The target is the Bcl-2 homology domain of a Bcl-2 family protein from Hexacorallia, the group that includes stony corals and sea anemones. Its site is a hydrophobic groove between helices, edged with charged side chains.

Target sequence: MAPAEVNHTPNLSTNRRMKTQDEKHAHDLACDYIYFHKLGMESHKANTRVAAILRRVGGEVERRHEVLLKNMCERLHLRTANVEDTFRGVAEEIFSTEINWGRIVVLYCFAAEVAVFCSQNDINIIDDIVRWLAEYVSERKLNEWIRKSGGWDAFCEQFKDVKAESEKFWWNSILYTTLGLGTLAAMLYVKS

Starting binder, 64 residues: MSFDDDEDSRIVRILIRQLIFVADIIDIPAKADNDDDDDDDVEEKIYELFLRFLRFMRRMMKKN

Folding the sequences together gives this model.
Amino acid sequence: MAPAEVNHTPNLSTNRRMKTQDEKHAHDLACDYIYFHKLGMESHKANTRVAAILRRVGGEVERRHEVLLKNMCERLHLRTANVEDTFRGVAEEIFSTEINWGRIVVLYCFAAEVAVFCSQNDINIIDDIVRWLAEYVSERKLNEWIRKSGGWDAFCEQFKDVKAESEKFWWNSILYTTLGLGTLAAMLYVKS
Amino acid sequence: MSFDDDEDSRIVRILIRQLIFVADIIDIPAKADNDDDDDDDVEEKIYELFLRFLRFMRRMMKKN
């Protein structure tokens, strides 16, 4: 029986409060992935089921495709002045043809590799990277897609049944295919 | 955007497409169930994604 008019509670600039719930979730998840999972600060246990599954799936991507992610950061010539625009440009390219959960996972993997690169090069912007990732995920386009897909619960349902035995086979297949594609591309690029 | 049409930009776009290929394989629903032919469906999808990547590479090679 709640009326929909929330204009009557001017508490903390409340009109933005409804939208900031998605922003808060996105920020907490980005913090978990970058600070606690990737950079290894303190706790190894994820805060939520979403975070636990994202660490598991993203962690396998990172482990199996470390060279790809490192090469991206090297070729992007990251500097303090360009990291934000570069992150946004990569994200735009990733989602240029469609949005799906696998692409969302690799966005987190890329952001985490950028954070590692910046940390190793004394570019002290890790909090900014967390914020940019959270903003991108909570922006209208991705946020609407996530809501229409059933929310982060749908992410959890899609990836909950990944079993180590079966998935080792699939992860190995992904690794071989990606390495083969990378090797082939490099050979063709050099010859041409 | 942030990418120019120089050599490094072309390399970066190729790397992003490799990452997208990885992402799209991860997105394949492992569960379609339990139909016993999950492996066949996944292999067909991986093959389609691989062909898409090869087509992209052909376009990139034709520019130089």

The binder's first helix fills the groove, and its second lies alongside. All structures and binding outcomes here are computed, not measured. Each design is compared with the parent sequence, the best so far. Mutated residues belong to the binder, and the residues they contact belong to the target.

## Design 1

Ala30 to Gly removes a first-helix methyl group with no lasting target contact. Predicted binding is unchanged. The binder shifts, and Gly30 only grazes Phe169.

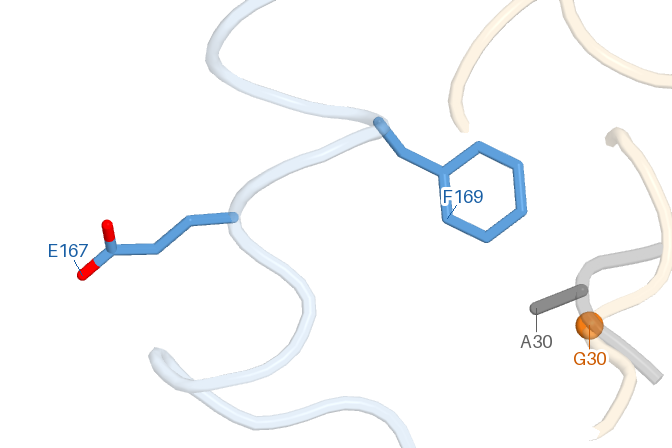
Ala30 to Gly near target Glu167 and Phe169, with the old side chain gray, the new orange and target residues blue. These views use one predicted model apiece and draw its polar contacts as dashes; the description keeps to bonds found in a majority of the models.

## Design 2

Met57 to Ala shortens a second-helix residue resting on Ala185. The mutation is expected neither to help nor to hurt. The binder resettles with Ala57 against Met187, and contacts gained along its first helix may compensate for the lost bulk.

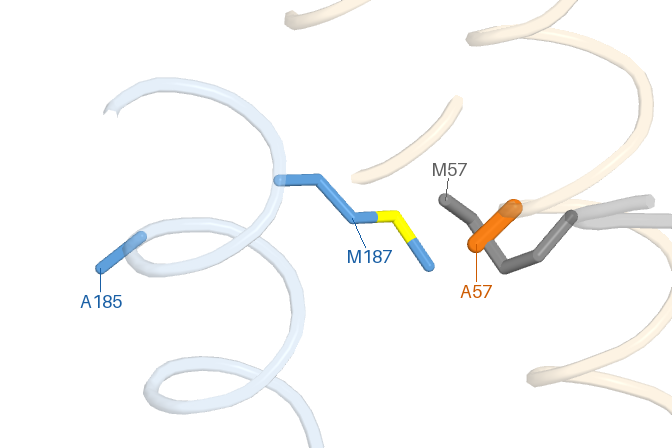
Met57 to Ala with target Ala185 and Met187.

## Design 3

Met1 to Lys alters the free amino terminus, while Ala23 to Val enlarges a first-helix residue nestled against Gly102, Arg103 and Val106. The pair is predicted to diminish binding. Val23 keeps those neighbors and Lys1 brushes Asp85, but the binder moves, its Leu19 leaving Met72 and its Ile20 leaving Ile94. Branched valine may crowd the groove, though neither mutation is tested alone.

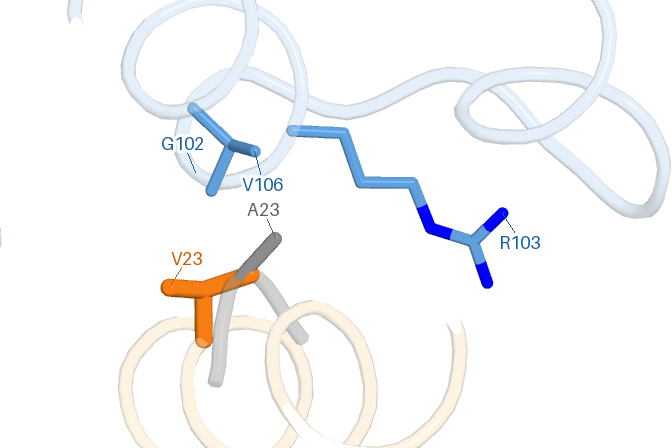
Ala23 to Val with target Gly102, Arg103 and Val106.

## Design 4

Arg17 to His replaces a first-helix salt bridge to Glu93. This is expected to enhance affinity. His17 both hydrogen-bonds to Glu93 and lies against it, so a compact polar ring may suit this edge better than a long, flexible cation. The design becomes the parent sequence.

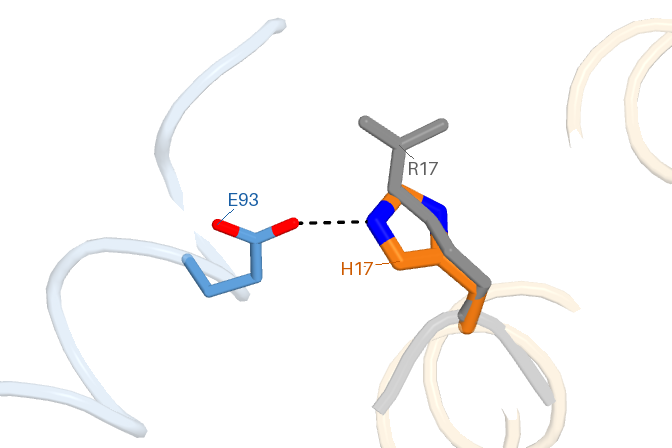
Arg17 to His with target Glu93.

## Design 5

Ile20 to His puts a polar ring where the first helix meets Ile94. The modelled interface deteriorates. His20 still touches Ile94 and hydrogen-bonds to Arg103 and the backbone of Glu93 and Ile94, but binder His17 loses Glu93. The new bonds probably cannot repay that loss and the cost of burying a polar group.

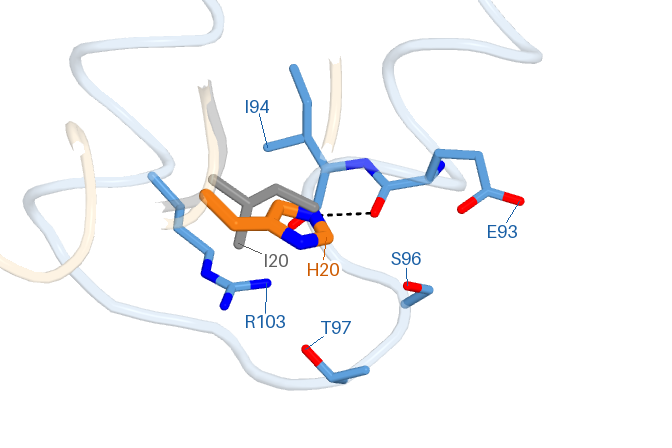
Ile20 to His with target Glu93, Ile94 and Arg103.

## Design 6

Ile11 to Tyr changes a first-helix residue leaning on Arg75, and Tyr47 to Trp changes a second-helix residue clear of the target. Predicted binding holds steady. Tyr11 also leans on Arg75 and Trp47 stays clear, so the extra bulk finds no new partner.

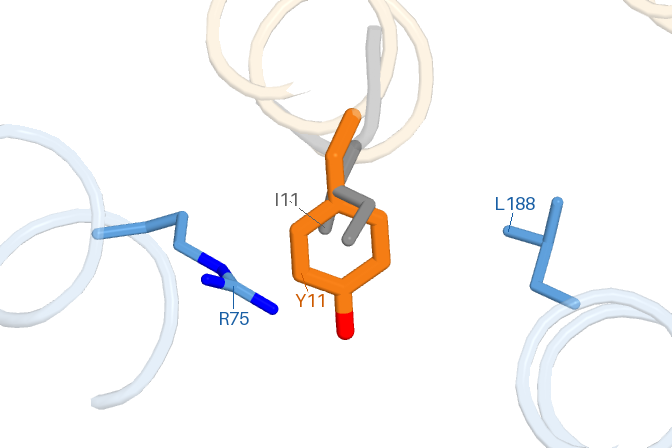
Ile11 to Tyr with target Arg75 and Leu188.

## Design 7

Glu43 to Gln removes a second-helix charge that has no stable partner on the target. No effect on affinity is expected. Gln43 finds no partner either, and the mutation is set aside.

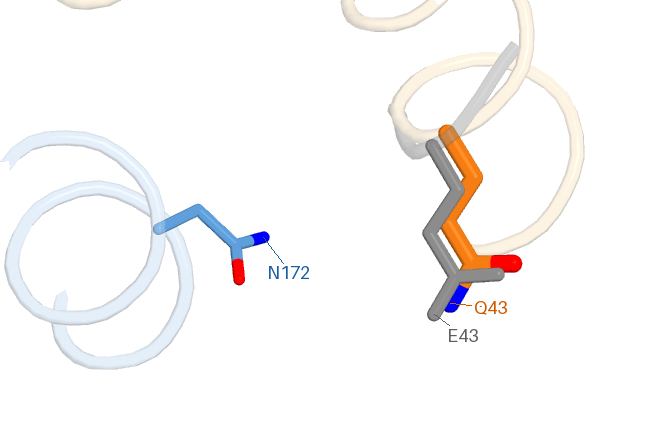
Glu43 to Gln near target Asn172.

## Design 8

Pro29 to Thr, late in the first helix, is combined with Glu43 to Gln. Neither original residue holds a target contact. Predicted binding is improved. The binder shifts, Thr29 settles against Phe169, Gln43 grazes Asn172, and binder Ile25 gains Tyr176.

Gln43 alone made no difference, which points to Thr29, by itself or with Gln43. Proline lacks the backbone NH used in helical hydrogen bonding, so replacing it may help the helix fit. Both mutations enter the parent sequence.

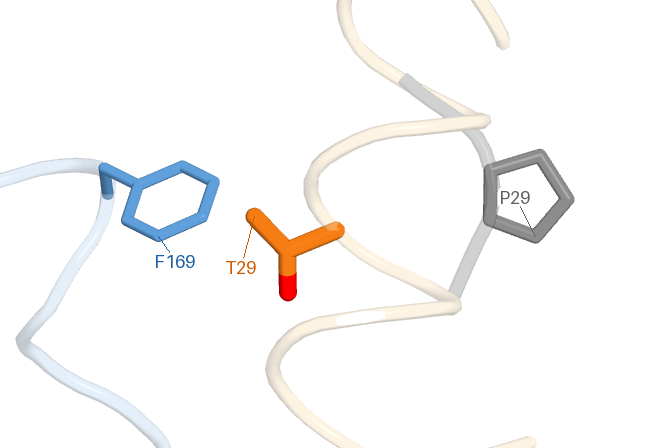
Pro29 to Thr with target Phe169, the old binder laid onto the new pose.

## Design 9

Met57 to Glu charges a residue that now lies across Gly180, Thr183, Leu184 and Met187. Predicted binding stays level. Glu57 keeps most of those neighbors and hydrogen-bonds to Thr183 and the Leu184 backbone, perhaps offsetting the lost hydrophobic surface.

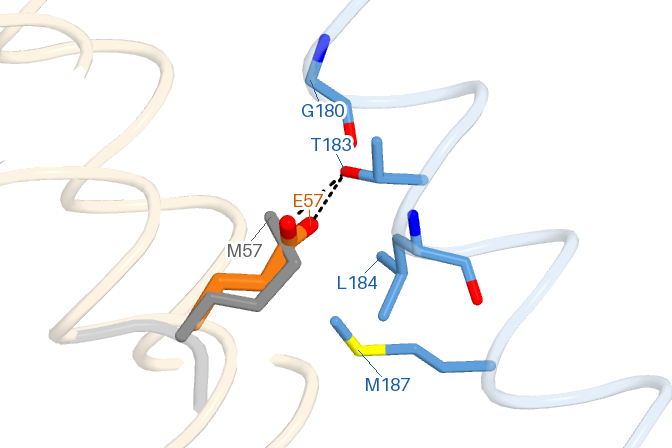
Met57 to Glu with target Gly180, Thr183, Leu184 and Met187.

## Design 10

Arg58 to Ile, in the second helix, and Lys63 to Tyr, in the tail, replace residues that skim Met187 and Lys191, respectively. The modelled interface neither improves nor deteriorates. Ile58 sits against Met187 while Tyr63 loses touch, suggesting that this margin contributes little.

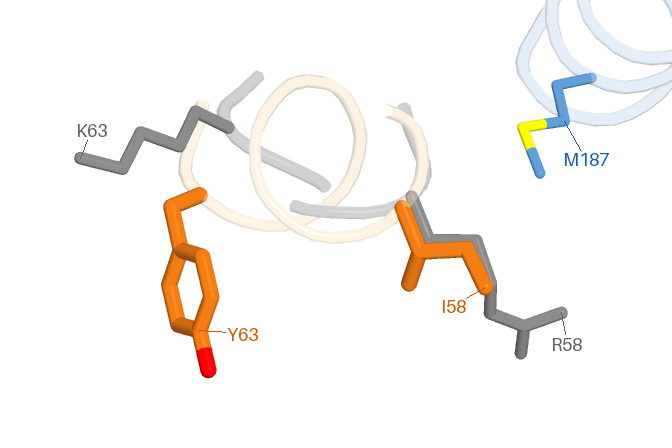
Arg58 to Ile and Lys63 to Tyr, with target Met187.

## Design 11

Ala30 to Glu alters a residue now tucked against Gln158, Phe159 and Phe169, and Arg58 to Gln alters one skimming Met187. Together they are expected to reduce affinity. Gln58 still skims Met187, but Glu30 retains only Phe159, and binder Ile25 loses Asn172 and Tyr176. A carboxylate probably suits this aromatic patch poorly, although the two effects are not separated.

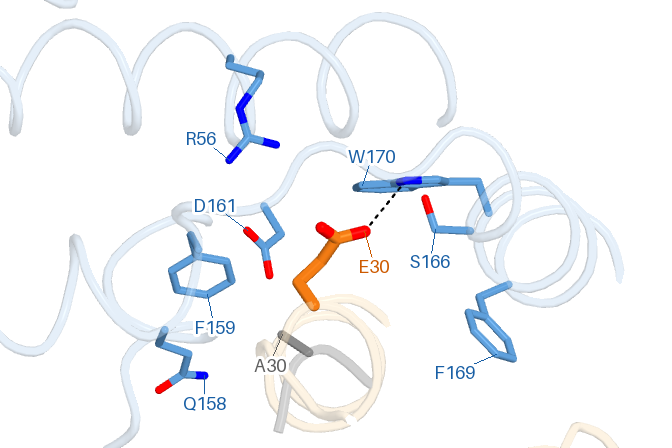
Ala30 to Glu with target Gln158, Phe159 and Phe169.

## Design 12

Asp8 to Glu lengthens a first-helix residue that forms a salt bridge with Arg75 and a hydrogen bond with His77. Leu15 to Ile reshapes one touching Leu68, Asn71 and Met72. Predicted binding is unaffected. Glu8 keeps only the salt bridge and Ile15 only Met72, but gains elsewhere, including binder Ile16 against Met72, may balance this.

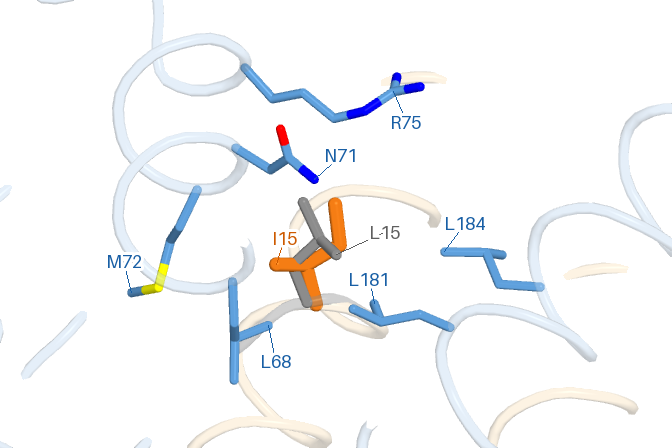
Leu15 to Ile with target Leu68, Asn71 and Met72.

## Design 13

Ile26 to Val trims a first-helix residue set among Phe159, Phe169 and Trp170, while Asp33 to Asn neutralizes one brushing Phe169. Affinity is expected to remain similar. Both keep their contacts, so valine seems large enough for this aromatic cluster.

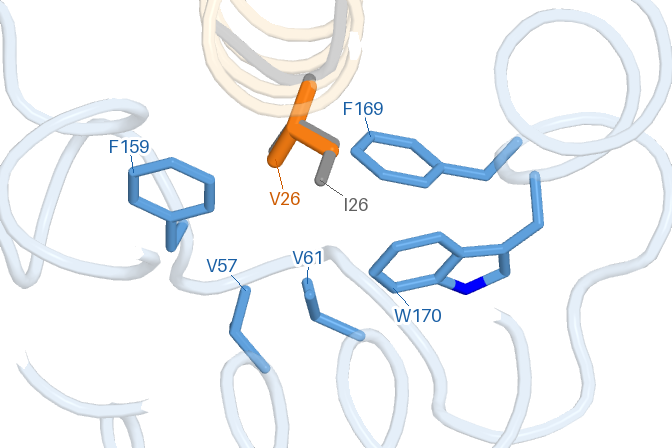
Ile26 to Val with target Phe159, Phe169 and Trp170.

## Design 14

Asp33 to Ile makes that same light contact with Phe169 hydrophobic. Predicted binding is unchanged. Ile33 meets the ring more fully, but may be too peripheral to matter.

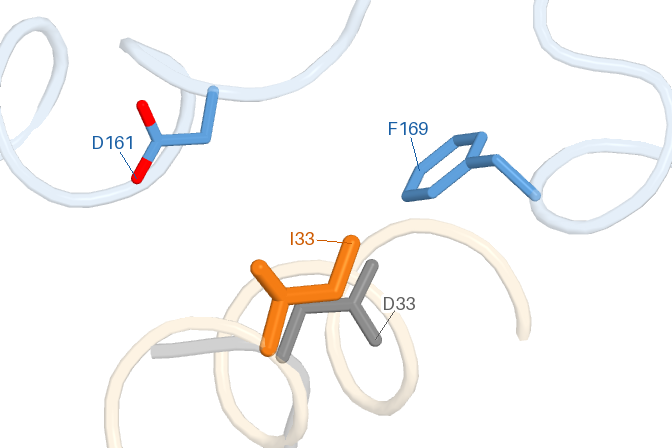
Asp33 to Ile with target Asp161 and Phe169.

## Design 15

Val12 to Leu extends a first-helix residue touching Arg75 and Leu76. The modelled interface is no better and no worse. Leu12 gives up Arg75 but keeps Leu76, a hydrophobic partner that apparently accepts either side chain.

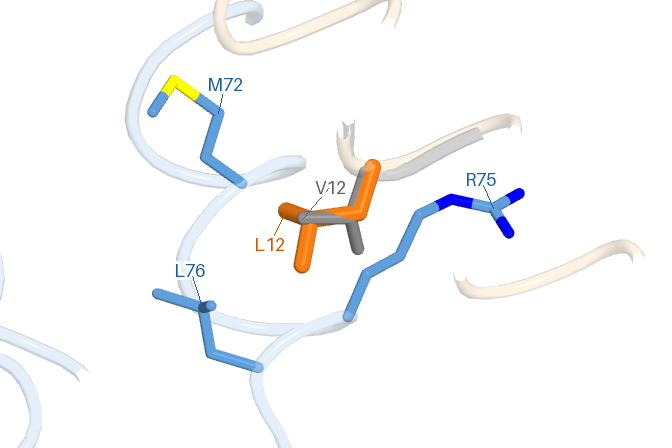
Val12 to Leu with target Arg75 and Leu76.

## Design 16

Phe21 to Met replaces a first-helix ring against Tyr176. Asp27 to Ser shortens a residue that touches Asn100 and hydrogen-bonds to Gln158 and the backbone of Trp101 and Gly102. The pair leaves predicted binding about the same. Met21 keeps Tyr176, and Ser27 bonds to Asn100, Gly102 and, through its backbone, Gln158. Shedding a negative charge near target Glu98 may offset the lost Trp101 bond.

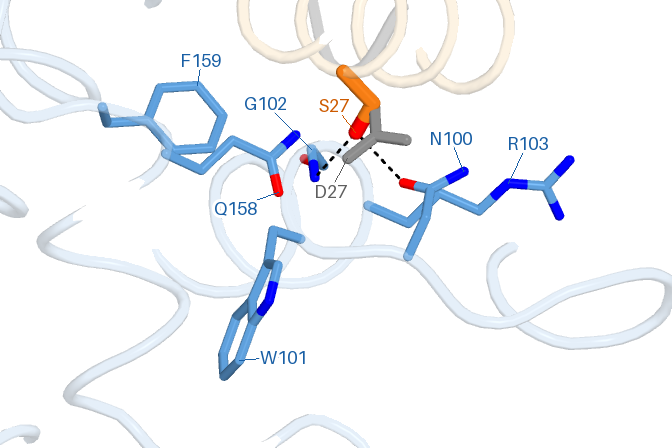
Asp27 to Ser with target Asn100, Trp101, Gly102 and Gln158.

## Design 17

Leu15 to Trp enlarges the residue against Leu68, Asn71 and Met72, and Phe21 to Met again changes the contact with Tyr176. Little change in affinity is expected. Both keep their partners, and Trp15 also reaches Arg75 and Leu184. The contacts do not explain why this brings no gain.

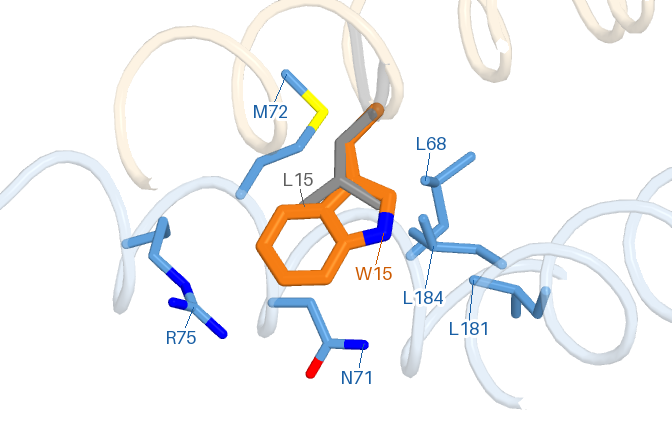
Leu15 to Trp with target Leu68, Asn71, Met72, Arg75 and Leu184.

## Design 18

Leu19 to Phe enlarges a first-helix residue buried among Leu68, Leu69, Met72 and Val106, while Lys63 to Ala removes a glancing contact with Lys191. Predicted binding again holds level. Ala63 touches nothing, and Phe19 extends to Val61 and Cys109. The pocket seems to admit a ring without rewarding it.

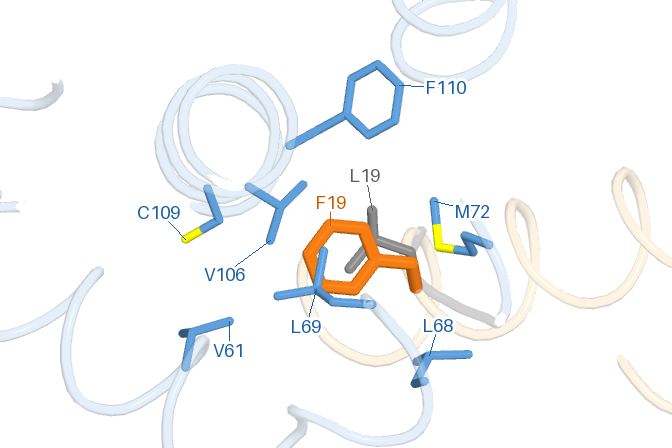
Leu19 to Phe with target Val61, Leu68, Leu69, Met72, Val106 and Cys109.

## What the predictions favor

Design 8 is the best overall, carrying Arg17 to His, Pro29 to Thr and Glu43 to Gln. Its interface is confidently modelled, and it is predicted to bind better than the starting binder.

Final sequence: MSFDDDEDSRIVRILIHQLIFVADIIDITAKADNDDDDDDDVQEKIYELFLRFLRFMRRMMKKN

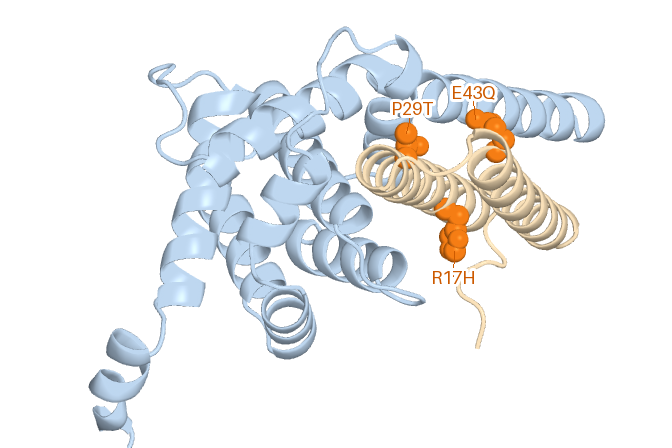
The final complex, with the target pale blue, the binder pale orange and side chains that differ from the start as orange spheres.

The predictions favor a hydrophobic first-helix face, with binder positions 12, 15, 16, 19 and 20 in the groove and 26 against the target's aromatic cluster. Size is flexible at 12, 15, 19 and 26. Alanine suits the close fits at 23 and 30, and threonine at 29, alongside Gln43, is preferred to proline.

At the edges, the predictions favor binder His17 against target Glu93. Binder Asp8 and Asp24 pair with target Arg75 and Arg103, while position 27 accepts aspartate or serine as a hydrogen-bonding partner. The second helix covers the target from Asn172 to Leu188 and tolerates varied side chains at 57.

Avoid histidine at binder position 20, and treat valine at 23 and glutamate at 30 as suspect, since each appears only in a paired mutation that is expected to hurt.